# Shaping a minibinder for an EVE domain-containing protein

The target is an EVE domain-containing protein from Halobacteria.

Target sequence: MPQLWLIPADEQSFNETLAKSRNLTPAPDKPDGFPDHARVWGVRTDPEHPDAPWKRNERNLEKMEPGDPLLVYRNSESRYVAAGRIGGPLWHTEWVRDEFWNGGPALDVFHIDQWTSIDLEPETVNRILEYEDSFWPQGLWRVADDRPTSRLLQRIEQEGASL

Starting binder sequence: MLTDEEREAAIAELLEIRPPLMPIHEALRELQRVVEAIAAAQGGGSPETDRALRIIRTLFDIVSQIMNIVVSLIYYLMGDDDDNDALAVPNQ

In silico complex, binder last:
Amino acid sequence: MPQLWLIPADEQSFNETLAKSRNLTPAPDKPDGFPDHARVWGVRTDPEHPDAPWKRNERNLEKMEPGDPLLVYRNSESRYVAAGRIGGPLWHTEWVRDEFWNGGPALDVFHIDQWTSIDLEPETVNRILEYEDSFWPQGLWRVADDRPTSRLLQRIEQEGASL
Amino acid sequence: MLTDEEREAAIAELLEIRPPLMPIHEALRELQRVVEAIAAAQGGGSPETDRALRIIRTLFDIVSQIMNIVVSLIYYLMGDDDDNDALAVPNQ
């Protein structure tokens, strides 16, 4: 059973790198296998400061696998707006934050494959996954293995076919 | 470096911040729905409803950032034995 990731996105970063694919060919440190054009997201890690509050991101990146399904939650709209799959490899870089995120803290970057526009209320996702009605994801969020992720993915296929 | 008691107290205080943010977020969702309904009833957006929605969207981002910081600090203070899903409030 693949792991499901919920990705909350702020409006500015969403518009820069998720609403559209970006050209990554100018990046001098782009790893082999990372696409030249992609939608990208990133998280803050800080391995030089192990006391920092970003250990959760490091643990999640260790568990994350290419092909894992994901949902993008747009914070400013309080709803899920896209589904896709984690793309690899991971890319540790300052270039993406400097180019697209105004020098923000996210240094560990991945791409999103199979982007599909959806429109799901958080209450619908929460009911299926058995979260409380008012839940929304905080940071890169791994859905626990014992939650009914397969039912949600089936529902998303139905919603994507309707688009 | 925090002692174990200071760590536990800080976690307890952070966990007290989370519940008040939930009704604020829900009120923003309700307000957003009201403004969208007004725009629809007018036959589409207006400068007033567009500005209101922009303000609401900014407030959503602020609330989400505060909650992300709170959750990140809780996980940091809990250390290596925390569960990523531990702070998703169970509905039973």

All structures and binding effects here are computed estimates that await experimental testing.

## The two helices and the tail loop

Problem: Does the binder replacement R18→Y raise, lower or preserve predicted binding?

Solution: It lowers it. R18, in helix 1, only grazes target Q138, yet the tyrosine mutant cannot be placed reliably on the target. So faint a contact does not explain the decline. Only improvements are carried forward, so the starting binder remains the best design so far.

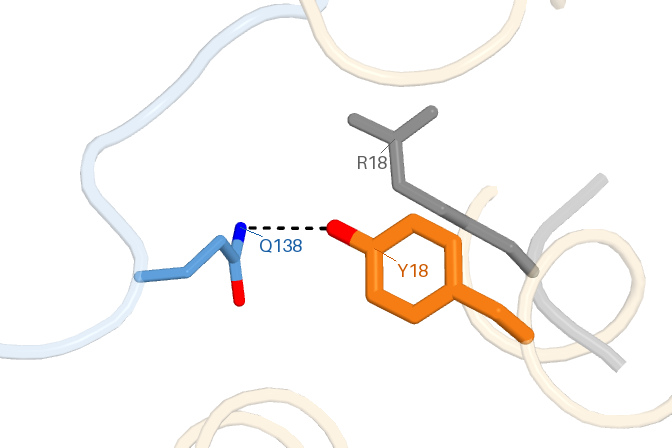
R18→Y beside target Q138, with the old side chain gray, the new one orange and the target's residues blue. Here and below, any dashes link polar atoms that lie close in one sampled model; the text goes by what most predictions agree on, which may be fewer bonds.

Problem: Would skipping R57→L + D85→L + A88→E mean missing a better binder?

Solution: No, predicted binding declines, and the binding mode becomes uncertain. In helix 2, R57 touches target S76 and forms a salt bridge with E77. In the tail loop, D85 hydrogen-bonds to target Y131 and pairs with R147, while binder A88 nestles against target Y131, F135 and W141. Removing salt bridges or putting a charge among aromatic rings could each hurt, but their effects cannot be separated here.

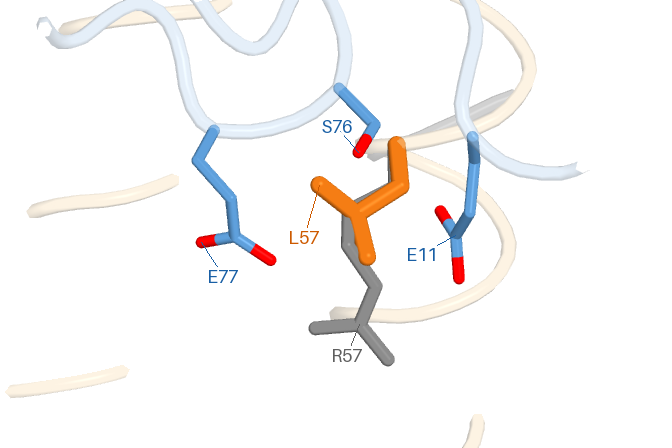
R57→L near target E11, S76 and E77, with the mutant laid onto the earlier design's pose.

Problem: I'm deciding whether to order R29→K + S72→D + Y75→W. Should it bind better or worse than the best design so far?

Solution: Better; predicted binding improves. In helix 1, K29 keeps arginine's contact with target S78 and salt bridge with E123, but gives up hydrogen bonding to S78 and contact with P122. In helix 2, D72 trades serine's contact with target W54 for a salt bridge with R56. Binder W75 spreads across target K55, R56 and R59, where tyrosine meets only R56.

Elsewhere, binder Q32 gains a hydrogen bond to the target's S76 backbone, and binder F60 and D61 reach target N75 and D10, respectively. Binder R33 and R57 lose their salt bridges. An acid and a broad ring plausibly suit the basic patch around target R56, though no single replacement can take the credit. All three are carried forward.

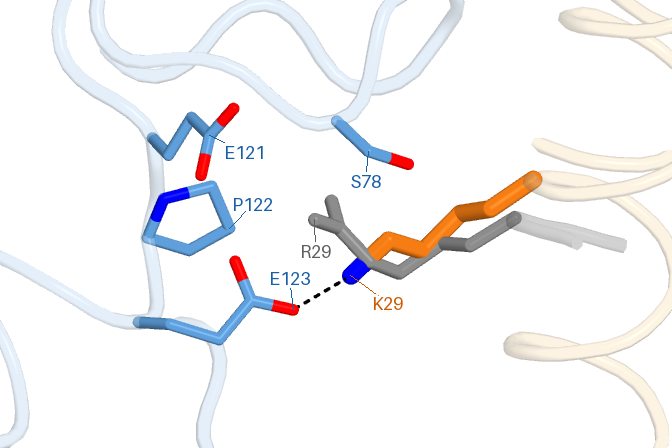
R29→K with target S78, E121, P122 and E123.

Problem: Predict the direction in which D80→Y shifts affinity.

Solution: Downward; affinity is expected to drop. In the best design so far, loop residue D80 forms salt bridges with target K55 and R59. Neutral tyrosine cannot supply that attraction, which may be why the mutant has no dependable modelled position.

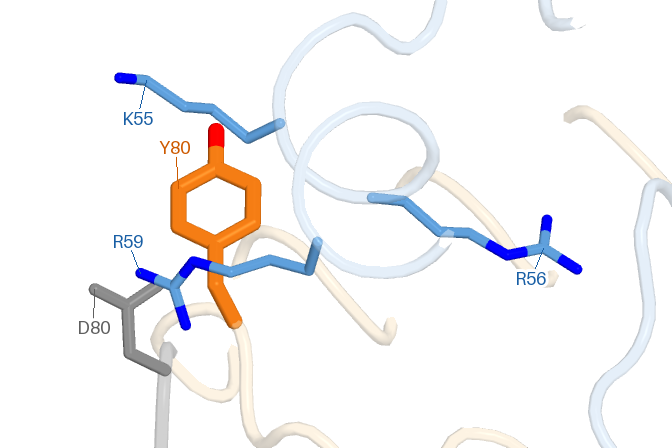
D80→Y with target K55, R56 and R59.

## The helical face and its flanking loop

Problem: Indicate whether M22→S raises, lowers or preserves predicted binding.

Solution: It lowers it. M22, in helix 1, lies against target W136, whereas serine hydrogen-bonds to target S134. Binder N84 gains contact with target W141, but binder F60 loses target N75, and binder D61 loses target D10 and E11. An exposed hydrogen bond seems a poor exchange for covering a hydrophobic ring.

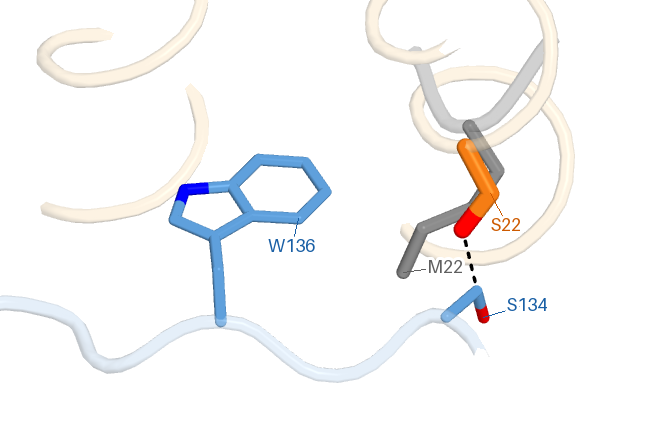
M22→S with target S134 and W136.

Problem: If I leave N68→Y off the panel, do I miss a better binder?

Solution: No, computed binding declines. N68, in helix 2, rests against target Q138 and hydrogen-bonds to the G139 backbone. The mutant's placement is unresolved, but a bulky ring may fit poorly so close to the target's main chain.

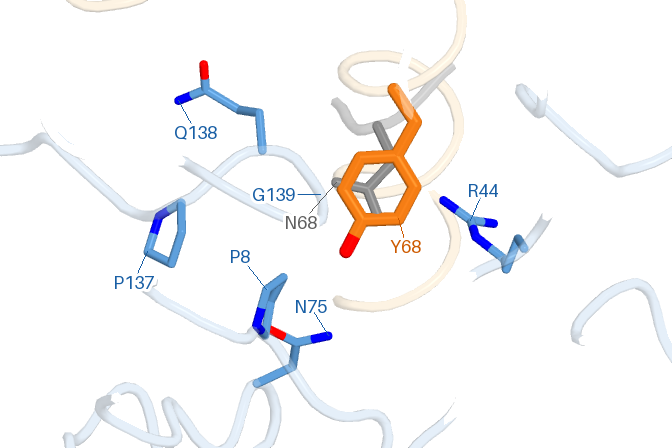
N68→Y with target P8, R44, N75, P137, Q138 and G139.

Problem: I'm considering ordering F60→H. Is it predicted to bind better or worse than the best design so far?

Solution: Worse. F60, in helix 2, covers target N75, S76 and S78. Although these residues are polar, the more polar histidine yields no convincing complex, suggesting that nonpolar packing matters here.

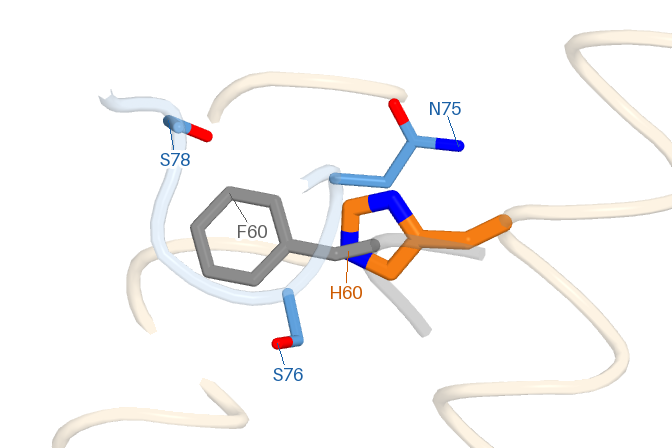
F60→H with target N75, S76 and S78.

Problem: Which way does M67→R shift predicted affinity?

Solution: Downward, by a large margin. M67, in helix 2, presses against target W136 and Q138. Arginine probably brings a hard-to-bury charge into a spot suited to flexible, nonpolar methionine, although the mutant's own contacts cannot be established.

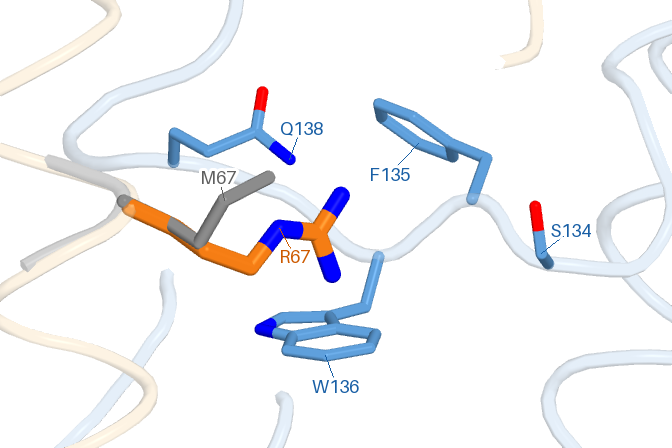
M67→R with target S134, F135, W136 and Q138.

Problem: Does F60→D raise, lower or preserve modelled binding?

Solution: It lowers it, and leaves the binder's orientation uncertain. Aspartate removes the helix 2 ring lying over target N75, S76 and S78. As with histidine, lost nonpolar surface is a likely cause, perhaps compounded by the cost of stripping water from a charge.

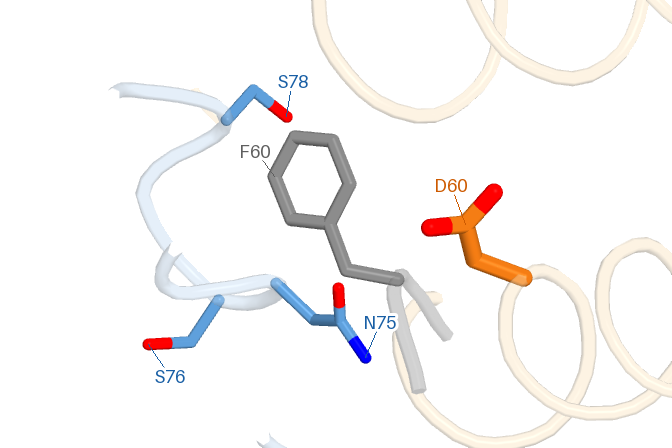
F60→D with target N75, S76 and S78.

Problem: Would passing over D83→N mean missing a better binder?

Solution: No, predicted binding weakens. Loop residue D83 forms a salt bridge with target R142. Asparagine is nearly the same shape but neutral, and gives no reliable bound structure, which points to the charge as the useful feature.

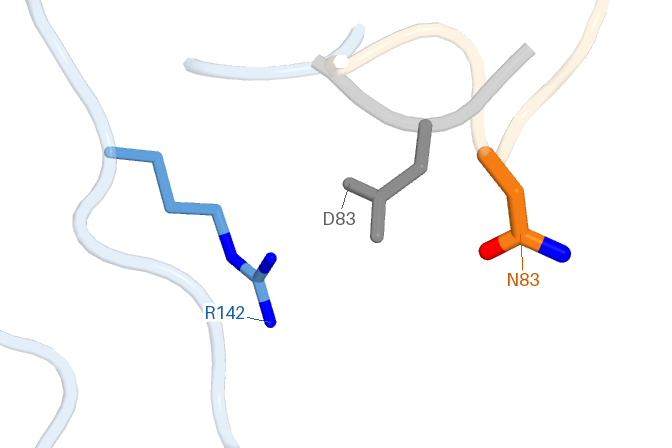
D83→N beside target R142.

Problem: Suppose I order K29→E + M67→R + N68→H. Should I expect better or worse binding than from the best design so far?

Solution: Far worse in the prediction, with no clear binding mode. In helix 1, K29 touches target S78 and pairs with E123, which glutamate would tend to repel. In helix 2, the replacements alter the residues meeting target W136, Q138 and G139. M67→R alone already causes a large predicted loss, so the other two cannot be judged individually.

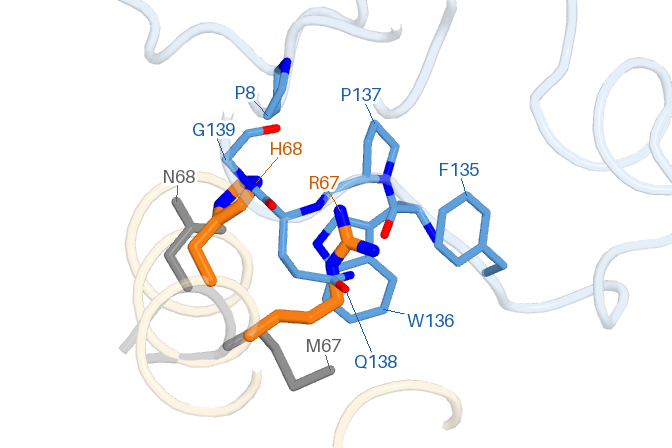
M67→R + N68→H near target W136, Q138 and G139, with the mutant laid onto the earlier design's pose.

Problem: Predict how D61→Q + V63→Y + P90→H shifts affinity.

Solution: Steeply downward, by the computed estimate. In helix 2, D61 touches target D10 and hydrogen-bonds to the E11 backbone, while binder V63 meets target W136. Loop residue P90 rests on target E132. Tyrosine might crowd the tryptophan, but without a trustworthy structure or separate mutants, the cause stays open.

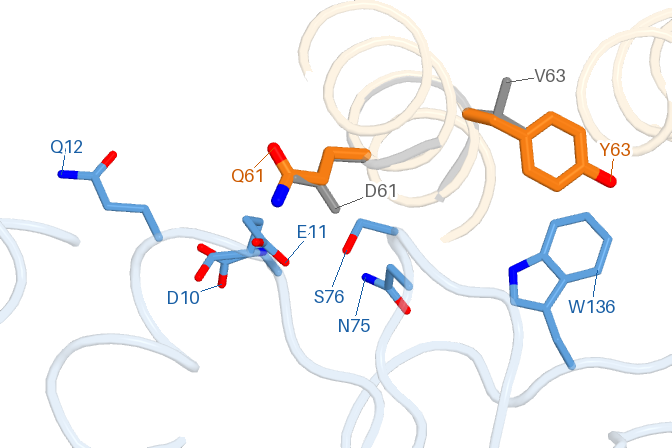
D61→Q + V63→Y near target D10, E11 and W136, with the mutant laid onto the earlier design's pose.

## Around target R142, S76 and G139

Problem: Indicate whether N84→W raises, lowers or preserves predicted binding.

Solution: It roughly preserves it. Loop residue N84 only brushes target R56, N60, W141 and R142, while tryptophan settles against R56 and R142. Binder D72 gains contact with target P53, and binder A88 gains a backbone hydrogen bond with target E132, but binder D61 loses target D10 and E11. These changes may cancel out, and the replacement is not kept.

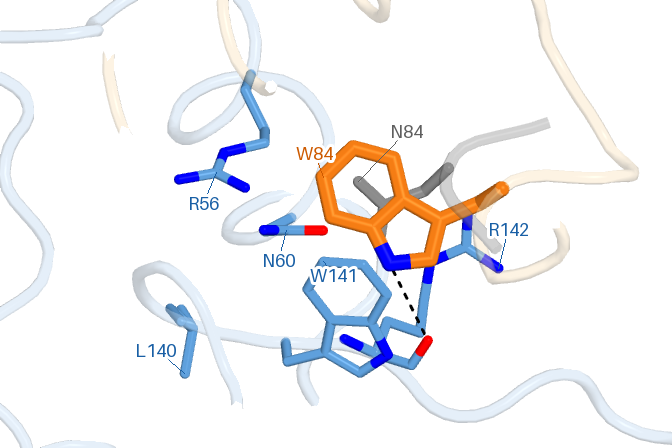
N84→W with target R56, N60, L140, W141 and R142.

Problem: If I leave F60→L off the panel, do I miss a better binder?

Solution: Yes, it is predicted to bind better, and it is carried forward. Leucine touches only target S76, where phenylalanine also reaches N75 and S78. However, binder R33 and R57 regain salt bridges with target E123 and E77, respectively, although binder E36 now sits near the like-charged E77. Unlike histidine and aspartate, leucine keeps this helix 2 position nonpolar, and its smaller size may let the helices seat better.

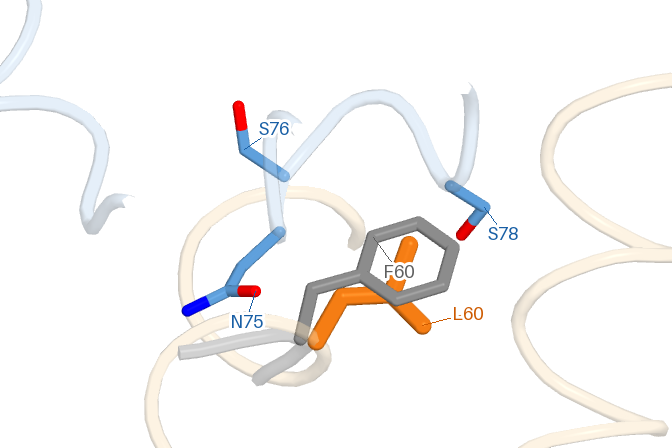
F60→L with target N75, S76 and S78.

Problem: I'm deciding whether to order N68→E. Should it bind better or worse than the best design so far?

Solution: Better; modelled binding improves, and the replacement is kept. Glutamate gives up the hydrogen bond to the target's G139 backbone, but lies against Q138 and G139 and forms a salt bridge with target R44. Binder W75 picks up contacts with target K55 and R59, and binder N84 hydrogen-bonds to target R56, while binder D72 loses contact with target P53. A slender acid apparently suits this helix 2 site by reaching a positive charge without tyrosine's bulk.

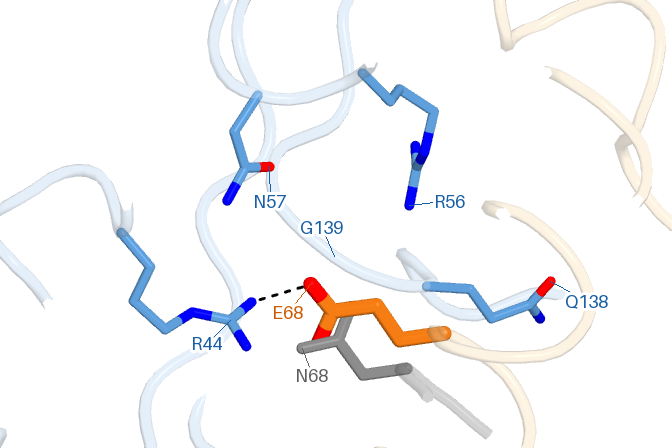
N68→E with target R44, R56, N57, Q138 and G139.

Problem: Predict the direction in which N84→P shifts affinity.

Solution: Upward; affinity is expected to rise, and proline is kept. Binder N84 by now touches target W141 and hydrogen-bonds to R56 and the R142 backbone. Proline instead sits against target R142 and A144. Binder Y76 and V89 gain contacts with target P53 and E132, respectively, and binder D82 gains a backbone hydrogen bond to target R142. Binder V63 loses target W136, and binder W75 loses target K55 and R59. Since tryptophan's extra surface brings no clear gain here, proline may help by restricting the loop's shape.

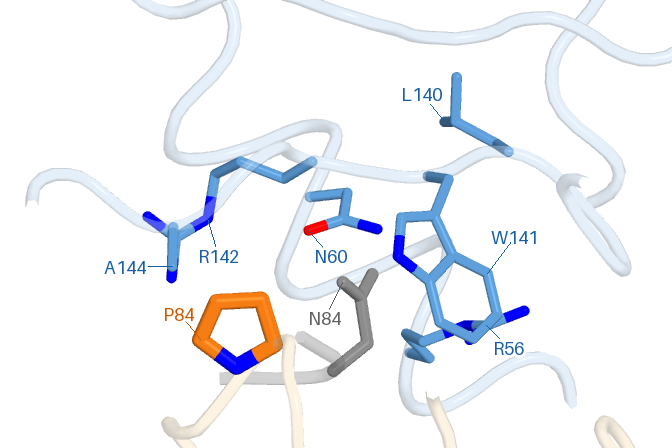
N84→P with target R56, N60, L140, W141, R142 and A144.

## The whole interface

The best design overall carries R29→K + F60→L + N68→E + S72→D + Y75→W + N84→P. It is predicted to bind far better than the starting binder, with a confidently modelled interface.

Final sequence: MLTDEEREAAIAELLEIRPPLMPIHEALKELQRVVEAIAAAQGGGSPETDRALRIIRTLLDIVSQIMEIVVDLIWYLMGDDDDPDALAVPNQ

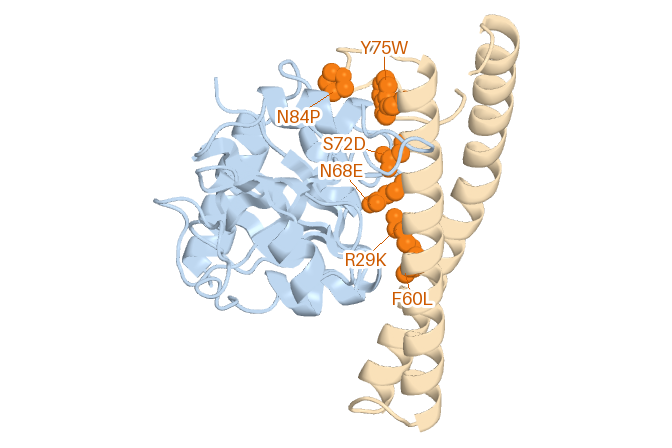
The final complex, with the target pale blue, the binder pale orange and side chains that differ from the start as orange spheres.

The predictions favor nonpolar side chains at the center of the binder's helical face: methionines at 22 and 67 against target W136, and leucine at 60 against target S76. Around them, they favor acids facing the target's basic residues, notably binder E68 opposite target R44 and the loop aspartates at 80 and 83. Proline is the preferred residue among those tried at binder position 84. Binder K29, D72, W75 and D85 also join the interface, meeting target E123, R44, R56 and R147, respectively, though their support comes only from combined replacements.

The predictions disfavor serine at binder position 22, histidine or aspartate at 60, tyrosine at 18 or 68, and neutralizing the acids at 80 or 83. Of the single replacements, the one most to avoid is arginine at 67, beside target W136.